# Side-chain replacements in a minibinder against a Bacteroidota nucleotidyltransferase domain

A protein surface that mixes hydrocarbon with charged and polar groups poses a chemical problem for a binder. Covering the hydrocarbon is favorable, but any polar group buried along the way loses its water and needs a new partner. The site considered here, on a nucleotidyltransferase domain-containing protein from Bacteroidota, presented such a mixture across helices, strands and loops.

Target sequence: MLTKNEIINQLKKEKKFLRENFYVTEIGLFGSFVQENADENSDIDLLVEIVAPLEIYKKTKEDLKCYLEKLFERSIDLANPNSLKPHYKTKILKQAEYA

Starting 66-residue minibinder: GIEYTVEQEVKGETVPFIIKDDDPNKPTYEDAVDKMKLFFYKNGFTNIEGTELIKKIMAKLDKQVQ

In silico complex, binder last:
Amino acid sequence: MLTKNEIINQLKKEKKFLRENFYVTEIGLFGSFVQENADENSDIDLLVEIVAPLEIYKKTKEDLKCYLEKLFERSIDLANPNSLKPHYKTKILKQAEYA
Amino acid sequence: GIEYTVEQEVKGETVPFIIKDDDPNKPTYEDAVDKMKLFFYKNGFTNIEGTELIKKIMAKLDKQVQ
């Protein structure tokens, strides 16, 4: 089964590519994989900061989601850390592991 | 839902931003952040500048919600 460390290590390998092709400035893992209670059906929950021109932002986010879904062969849920509600923000950022 | 108003200095003027919380179980204000990105884009801010202003607005919102 895919593990926390495998995800983080793969994201570290991809970091330059993600910045150059998807304008990713920060990427971190949270949720069931970081808490090590994921199963074969769990989505990968990622905190992603994308700093892209507005004209391409929505498409960039969609393309990134698709790219990562192909890479990990699993559904990806992307969350913008700058949009988190306060109590979720505190909880999620404390558990998050950044690549 | 609940509406919050956050005032932020933008180019020397105080601008009110309305943030709507339609679903208390949703962990994000994604729609409001998207609207703020559009506002800053239309007012000539770079993506970096807009992101920094959004961070300031969201920090003020955190204090109101607390």

All structures, and the effect of every replacement, were inferred by computation rather than measured. Each variant was made from and compared with the template, meaning the best design up to that point. Replacements always refer to the binder.

## The binder's helices and flanking loops

The starting design could not be placed on the target with confidence, so its residues had no assignable contacts. The first variant, p.Lys55Gln, exchanged a positive charge in helix 2 for a neutral amide. Predicted binding was unchanged, and lysine was retained. The complex remained undefined, so the result said little about what this position might need in a formed interface.

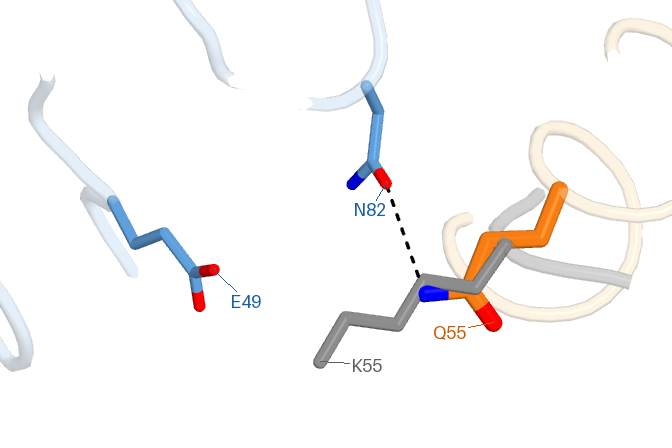
The p.Lys55Gln replacement near target Glu49 and Asn82, with the old side chain gray, the new one orange and target residues blue. These views use one predicted model apiece and draw its polar contacts as dashes; the text counts only contacts that most of the models share.

In helix 1, p.Glu30Asp shortened an acidic side chain that likewise had no established partner. The calculation was indifferent to the change, and the template kept glutamate. Moving the carboxylate closer to the backbone did not settle the binder on the target.

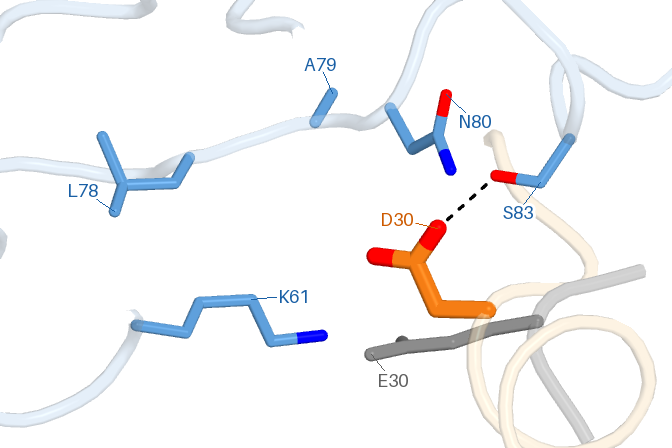
The p.Glu30Asp replacement with target Lys61, Leu78, Ala79, Asn80 and Ser83.

The replacement p.Tyr29Arg put a flexible cation in place of an aromatic ring in the loop before helix 1, again with no known contacts. Predicted affinity decreased, and the variant was discarded. Neither design had a reliable binding mode, so no particular contact could be blamed, although the loss of the ring or the added charge may have mattered.

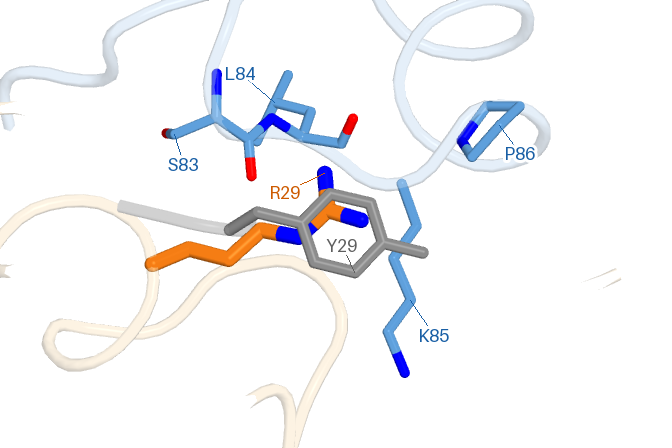
The p.Tyr29Arg replacement beside target Ser83, Leu84, Lys85 and Pro86.

At the C terminus, p.Gln66Leu made a polar residue with no assigned partner hydrophobic. The predicted effect was neutral, and glutamine stayed. The binder's placement was still uncertain, and nothing suggested that the leucine had found a surface to cover.

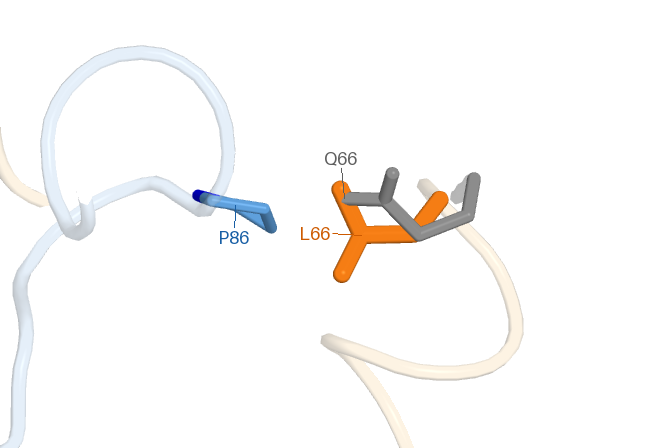
The p.Gln66Leu replacement with target Pro86.

## Helix 1 and the loop before it

With p.Tyr41Gly, a large aromatic side chain in helix 1, whose contacts were also undefined, was removed entirely. Predicted binding was greatly improved, and this variant became the template. The binder now adopted a well-defined position, in which Gly41 only grazed target Leu54 and Glu55. Glycine offers almost no surface and usually destabilizes a helix, so the gain probably came from relieving an obstruction and letting the rest of the binder reach the target.

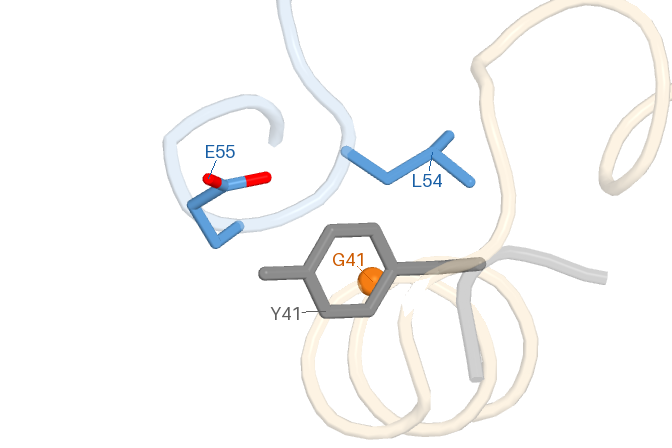
The p.Tyr41Gly replacement facing target Leu54 and Glu55.

The next variant, p.Pro27Leu, altered a loop proline that lay against target Tyr88 and formed a main-chain hydrogen bond with the backbone of target Lys85. It was strongly disfavored by the calculation, and proline was kept. With leucine, the complex could no longer be modelled with confidence. Proline restricts the backbone and packs well on aromatic rings, so a more flexible, branched residue may have disturbed both the loop's shape and its fit to Tyr88.

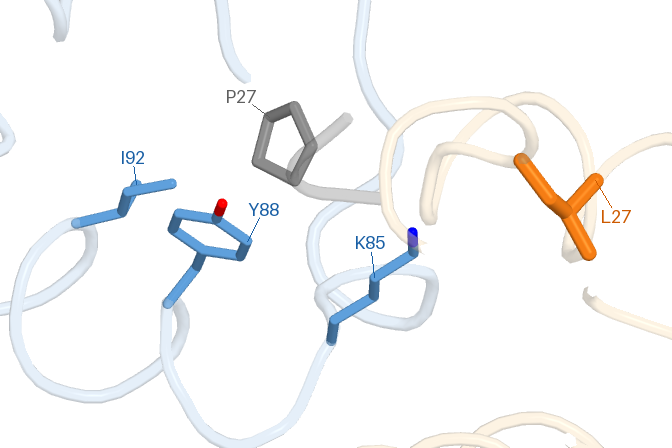
The p.Pro27Leu variant laid onto the template's pose, with target Lys85, Tyr88 and Ile92.

In p.Gly41Glu, an acidic side chain was added where glycine lightly touched target Leu54 and Glu55. Predicted affinity decreased sharply, so glycine remained. The defined binding mode was lost. Repulsion from target Glu55 could have contributed, but the uncharged tyrosine had also fared poorly here, making lack of room the simpler explanation for both.

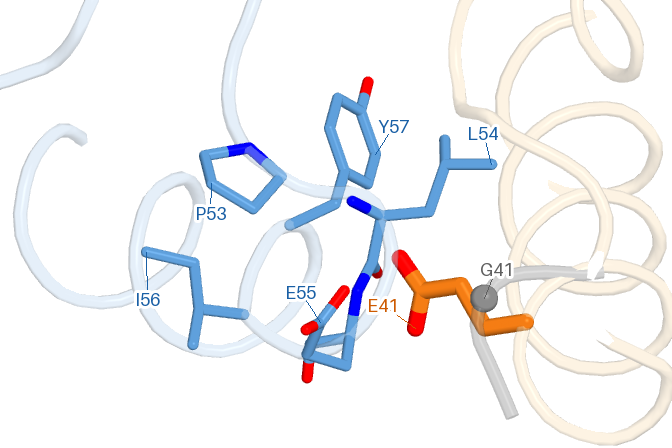
The p.Gly41Glu variant superimposed on the template's pose, with target Pro53, Leu54, Glu55, Ile56 and Tyr57.

One helical turn away, p.Lys37Tyr replaced a lysine that rested on target Leu54 and Tyr57. The predicted effect was large and positive, and Tyr37 was carried forward. The tyrosine covered the same residues and added a hydrogen bond to target Asn80. A rigid ring probably suited this hydrophobic patch better than a flexible chain ending in a charge, which is costly to bury. The share owed to the hydrogen bond could not be separated from that of the packing.

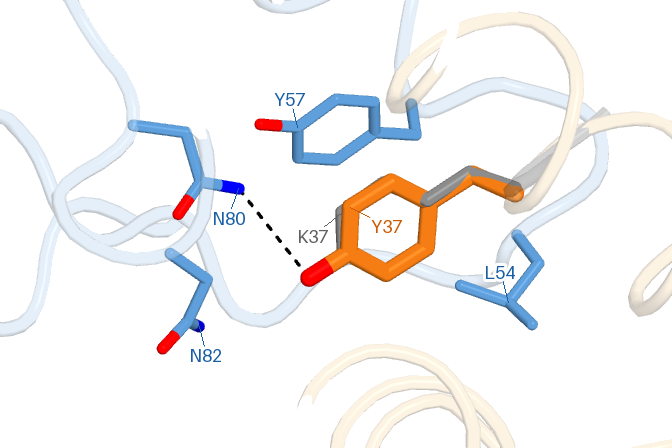
The p.Lys37Tyr replacement among target Leu54, Tyr57, Asn80 and Asn82.

## Helix 2 and the aromatic contacts

The replacement p.Leu53Phe enlarged a helix 2 residue that had no persistent contact with the target. Predicted binding was unchanged, and the template retained leucine. Phenylalanine did not engage the target either, so its extra hydrophobic surface presumably had nothing to offer the interface.

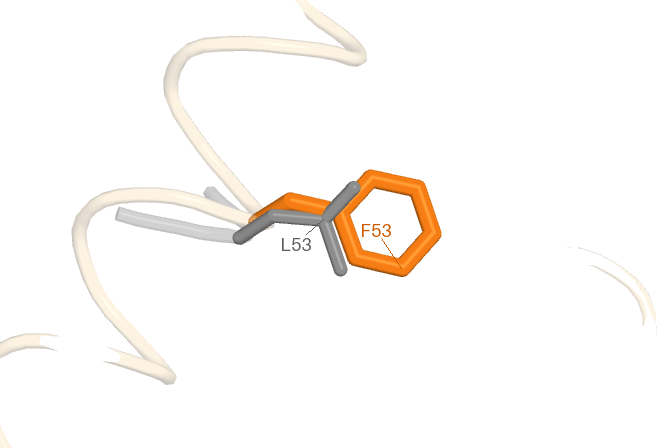
The p.Leu53Phe replacement, with no target residue close enough to be drawn.

Earlier in that helix, p.Asn47Leu removed an amide that packed against target Val51 and Leu54 and hydrogen-bonded to the backbone of target Ala52. The calculation neither favored nor disfavored it, and asparagine stayed. Leucine gave up the hydrogen bond but extended the packing to target Tyr57. Elsewhere, binder Pro27 gained contact with target Ile92, while binder Tyr37 lost its bond to Asn80. Added nonpolar contact may have roughly offset the polar losses.

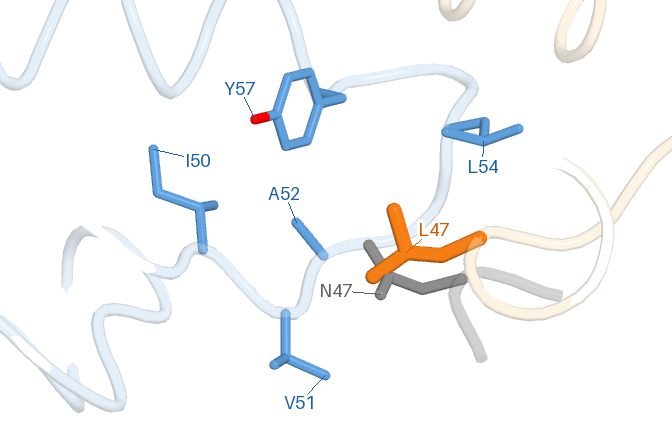
The p.Asn47Leu replacement with target Ile50, Val51, Ala52, Leu54 and Tyr57.

The variant p.Tyr29Phe deleted the hydroxyl from a loop residue that now lay on target Lys85 and paired its backbone with that of target Ser83. Predicted affinity stayed about the same, and tyrosine was kept. Phenylalanine preserved both interactions, suggesting that the hydroxyl was dispensable. A ring can lie along the hydrocarbon part of a lysine, whereas the arginine tried earlier would have brought like charges together, though that variant was assessed before the complex was defined.

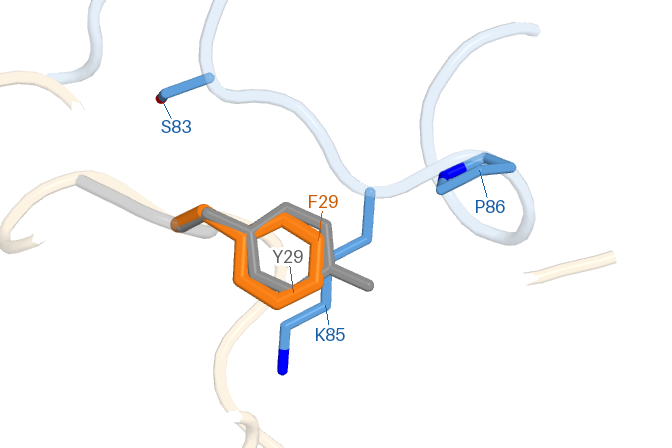
The p.Tyr29Phe replacement beside target Ser83, Lys85 and Pro86.

A larger ring system was introduced by p.Tyr37Trp, where tyrosine covered target Leu54 and Tyr57 and bonded to Asn80. Predicted binding was greatly reduced, and the variant was dropped. Tryptophan still touched Leu54 and Tyr57 but made no bond to Asn80, while binder Pro27 and Glu30 gained packing on target Ile92 and Lys61, respectively. The lost bond seemed insufficient to explain the result, since it had also vanished with p.Asn47Leu at no net cost. The bulkier indole may simply have fitted less well.

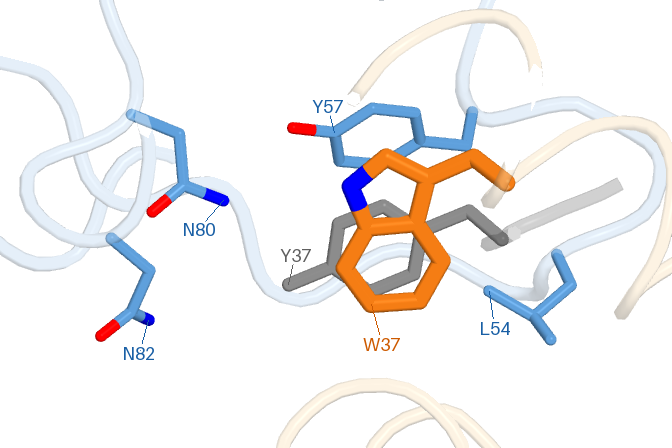
The p.Tyr37Trp replacement among target Leu54, Tyr57, Asn80 and Asn82.

In helix 2, p.Lys55Arg exchanged one cation for another at a position that leaned on target Asn82. The predicted effect was neutral, so lysine remained. Arginine maintained the contact and added a hydrogen bond to Asn82. Such a bond may bring little net benefit when water can satisfy the same groups.

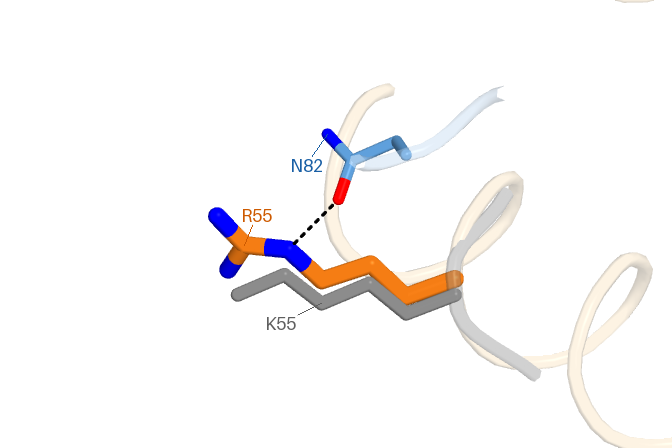
The p.Lys55Arg replacement next to target Asn82.

## The surfaces around target Leu54 and Tyr88

The replacement p.Gly50Ala added a methyl group to helix 2, where glycine made only glancing contact with target Leu54. Predicted binding was improved, and the variant became the new template. Alanine also touched Leu54 only lightly, and binder Tyr37 lost its hydrogen bond to Asn80, which further argued against that bond being essential. The contacts at position 50 did not explain the gain. Alanine favors helical structure more than glycine does, and it may have steadied helix 2 while remaining small enough to fit.

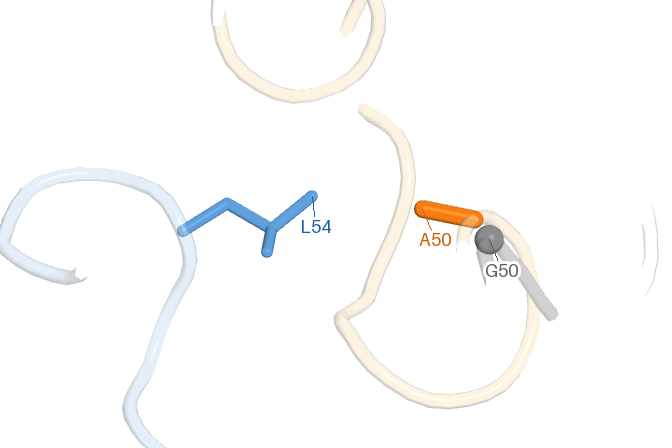
The p.Gly50Ala replacement opposite target Leu54.

In the loop before helix 1, p.Asn25Asp placed a negative charge on a residue that just brushed target Tyr88. Predicted affinity did not change appreciably, and asparagine was retained. The variant showed a hydrogen bond to Tyr88 involving the backbone, but that contact evidently added little at this lightly engaged position.

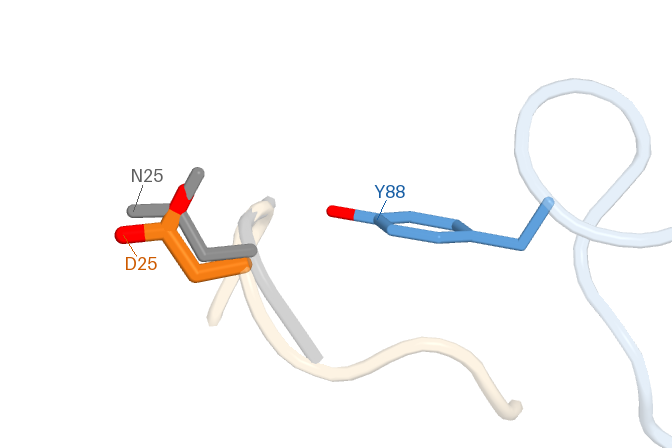
The p.Asn25Asp replacement near target Tyr88.

With p.Ala50Leu, the methyl group that grazed target Leu54 was extended to a branched chain. The variant was heavily disfavored by the calculation, and alanine stayed. Leucine packed directly on Leu54, and binder Tyr37 regained its bond to Asn80. However, binder Asn47 lost both its packing on target Val51 and a hydrogen bond to the backbone of target Ile50 that was present in this template. Leucine is also a good helix former, so its bulk was the likely problem, perhaps wedging the start of helix 2 away from the target.

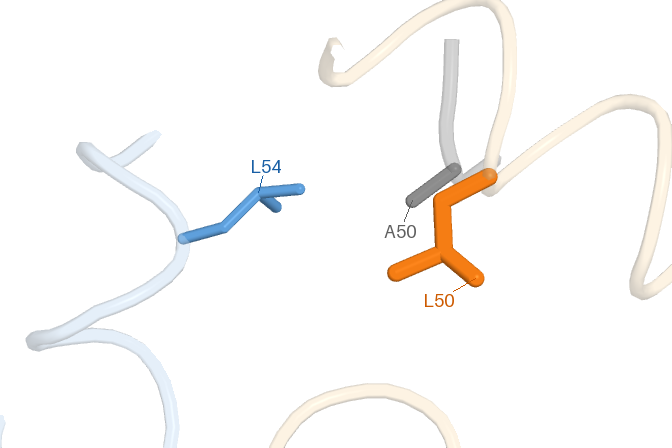
The p.Ala50Leu replacement opposite target Leu54.

In the loop between the helices, p.Phe45Leu exchanged a ring that had only marginal contact with target Leu54 for an aliphatic side chain. Predicted binding was unchanged, and the template kept phenylalanine. Leucine was equally peripheral, suggesting that the interface did not depend on an aromatic group here.

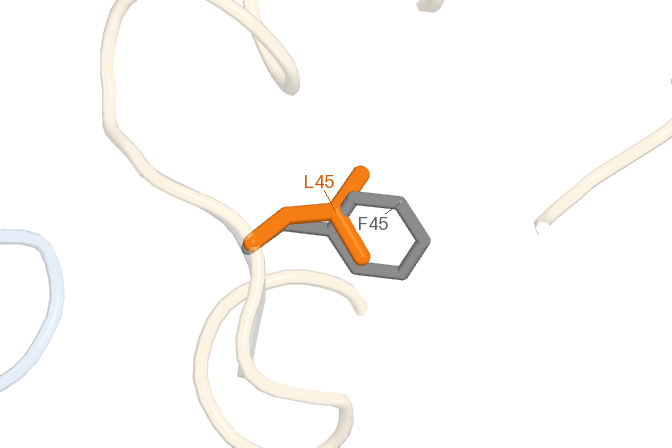
The p.Phe45Leu replacement, with no target residue near enough to be shown.

The replacement p.Asn47Leu was then made in the template carrying Ala50, where Asn47 hydrogen-bonded to the backbone of target Ile50 and Ala52 and packed on Val51 and Leu54. This time the predicted effect was strongly negative, and asparagine was retained. The variant had no dependable placement on the target. The template differed only by p.Gly50Ala from the one that had tolerated leucine, so the two positions appeared to be coupled. With Ala50 present, the amide was more fully paired with the target backbone, and there may have been less room for leucine to find compensating contacts.

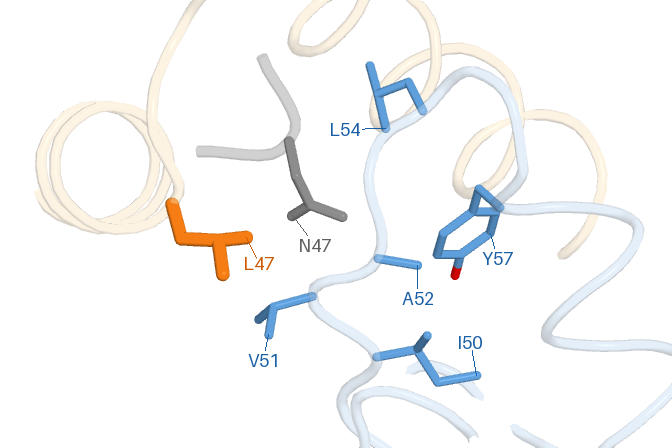
The p.Asn47Leu variant overlaid on the pose of the Ala50 template, with target Ile50, Val51, Ala52, Leu54 and Tyr57.

## The interface as a whole

The best design was p.Lys37Tyr + p.Tyr41Gly + p.Gly50Ala. Its predicted binding was greatly improved over that of the starting design, and its interface was modelled with confidence.

Final sequence: GIEYTVEQEVKGETVPFIIKDDDPNKPTYEDAVDKMYLFFGKNGFTNIEATELIKKIMAKLDKQVQ

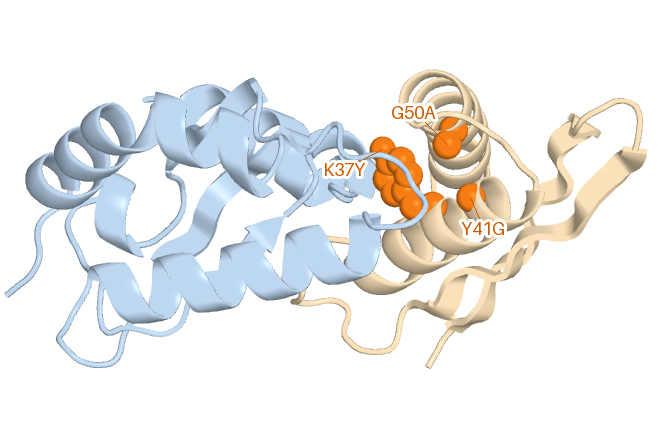
The final complex, with the target pale blue, the binder pale orange and the side chains that differ from the start as orange spheres.

Around target Leu54 and Tyr57, the predictions favored one well-sized ring with small residues nearby. On the binder, this meant tyrosine at position 37 rather than lysine or tryptophan, glycine at 41 rather than tyrosine or glutamate, and alanine at 50 rather than glycine or leucine. Alongside Ala50, they favored asparagine at 47, whose amide could satisfy the target backbone at Ile50 and Ala52.

Along target Ser83 to Tyr88, the predictions favored a loop shaped for main-chain pairing, with binder Pro27 against target Tyr88 and Ile92 and an aromatic residue at 29 against target Lys85. The model also placed salt bridges from binder Asp21 to target Lys85 and from binder Glu30 and Asp34 to target Lys61. Glu30 additionally bonded to target Ser83 and the Asn80 backbone, while binder Val33, Lys55 and Asp62 rested on target Ser83, Asn82 and Pro86, respectively. The need for these acidic side chains was not tested in the defined complex.

The changes to avoid, according to the predictions, were added bulk at binder positions 37, 41 and 50, leucine in place of Pro27 or of Asn47 beside Ala50, and arginine at 29. Extra hydrogen bonds at positions 25 and 55 brought no predicted gain, and close fit appeared to matter more than additional contacts.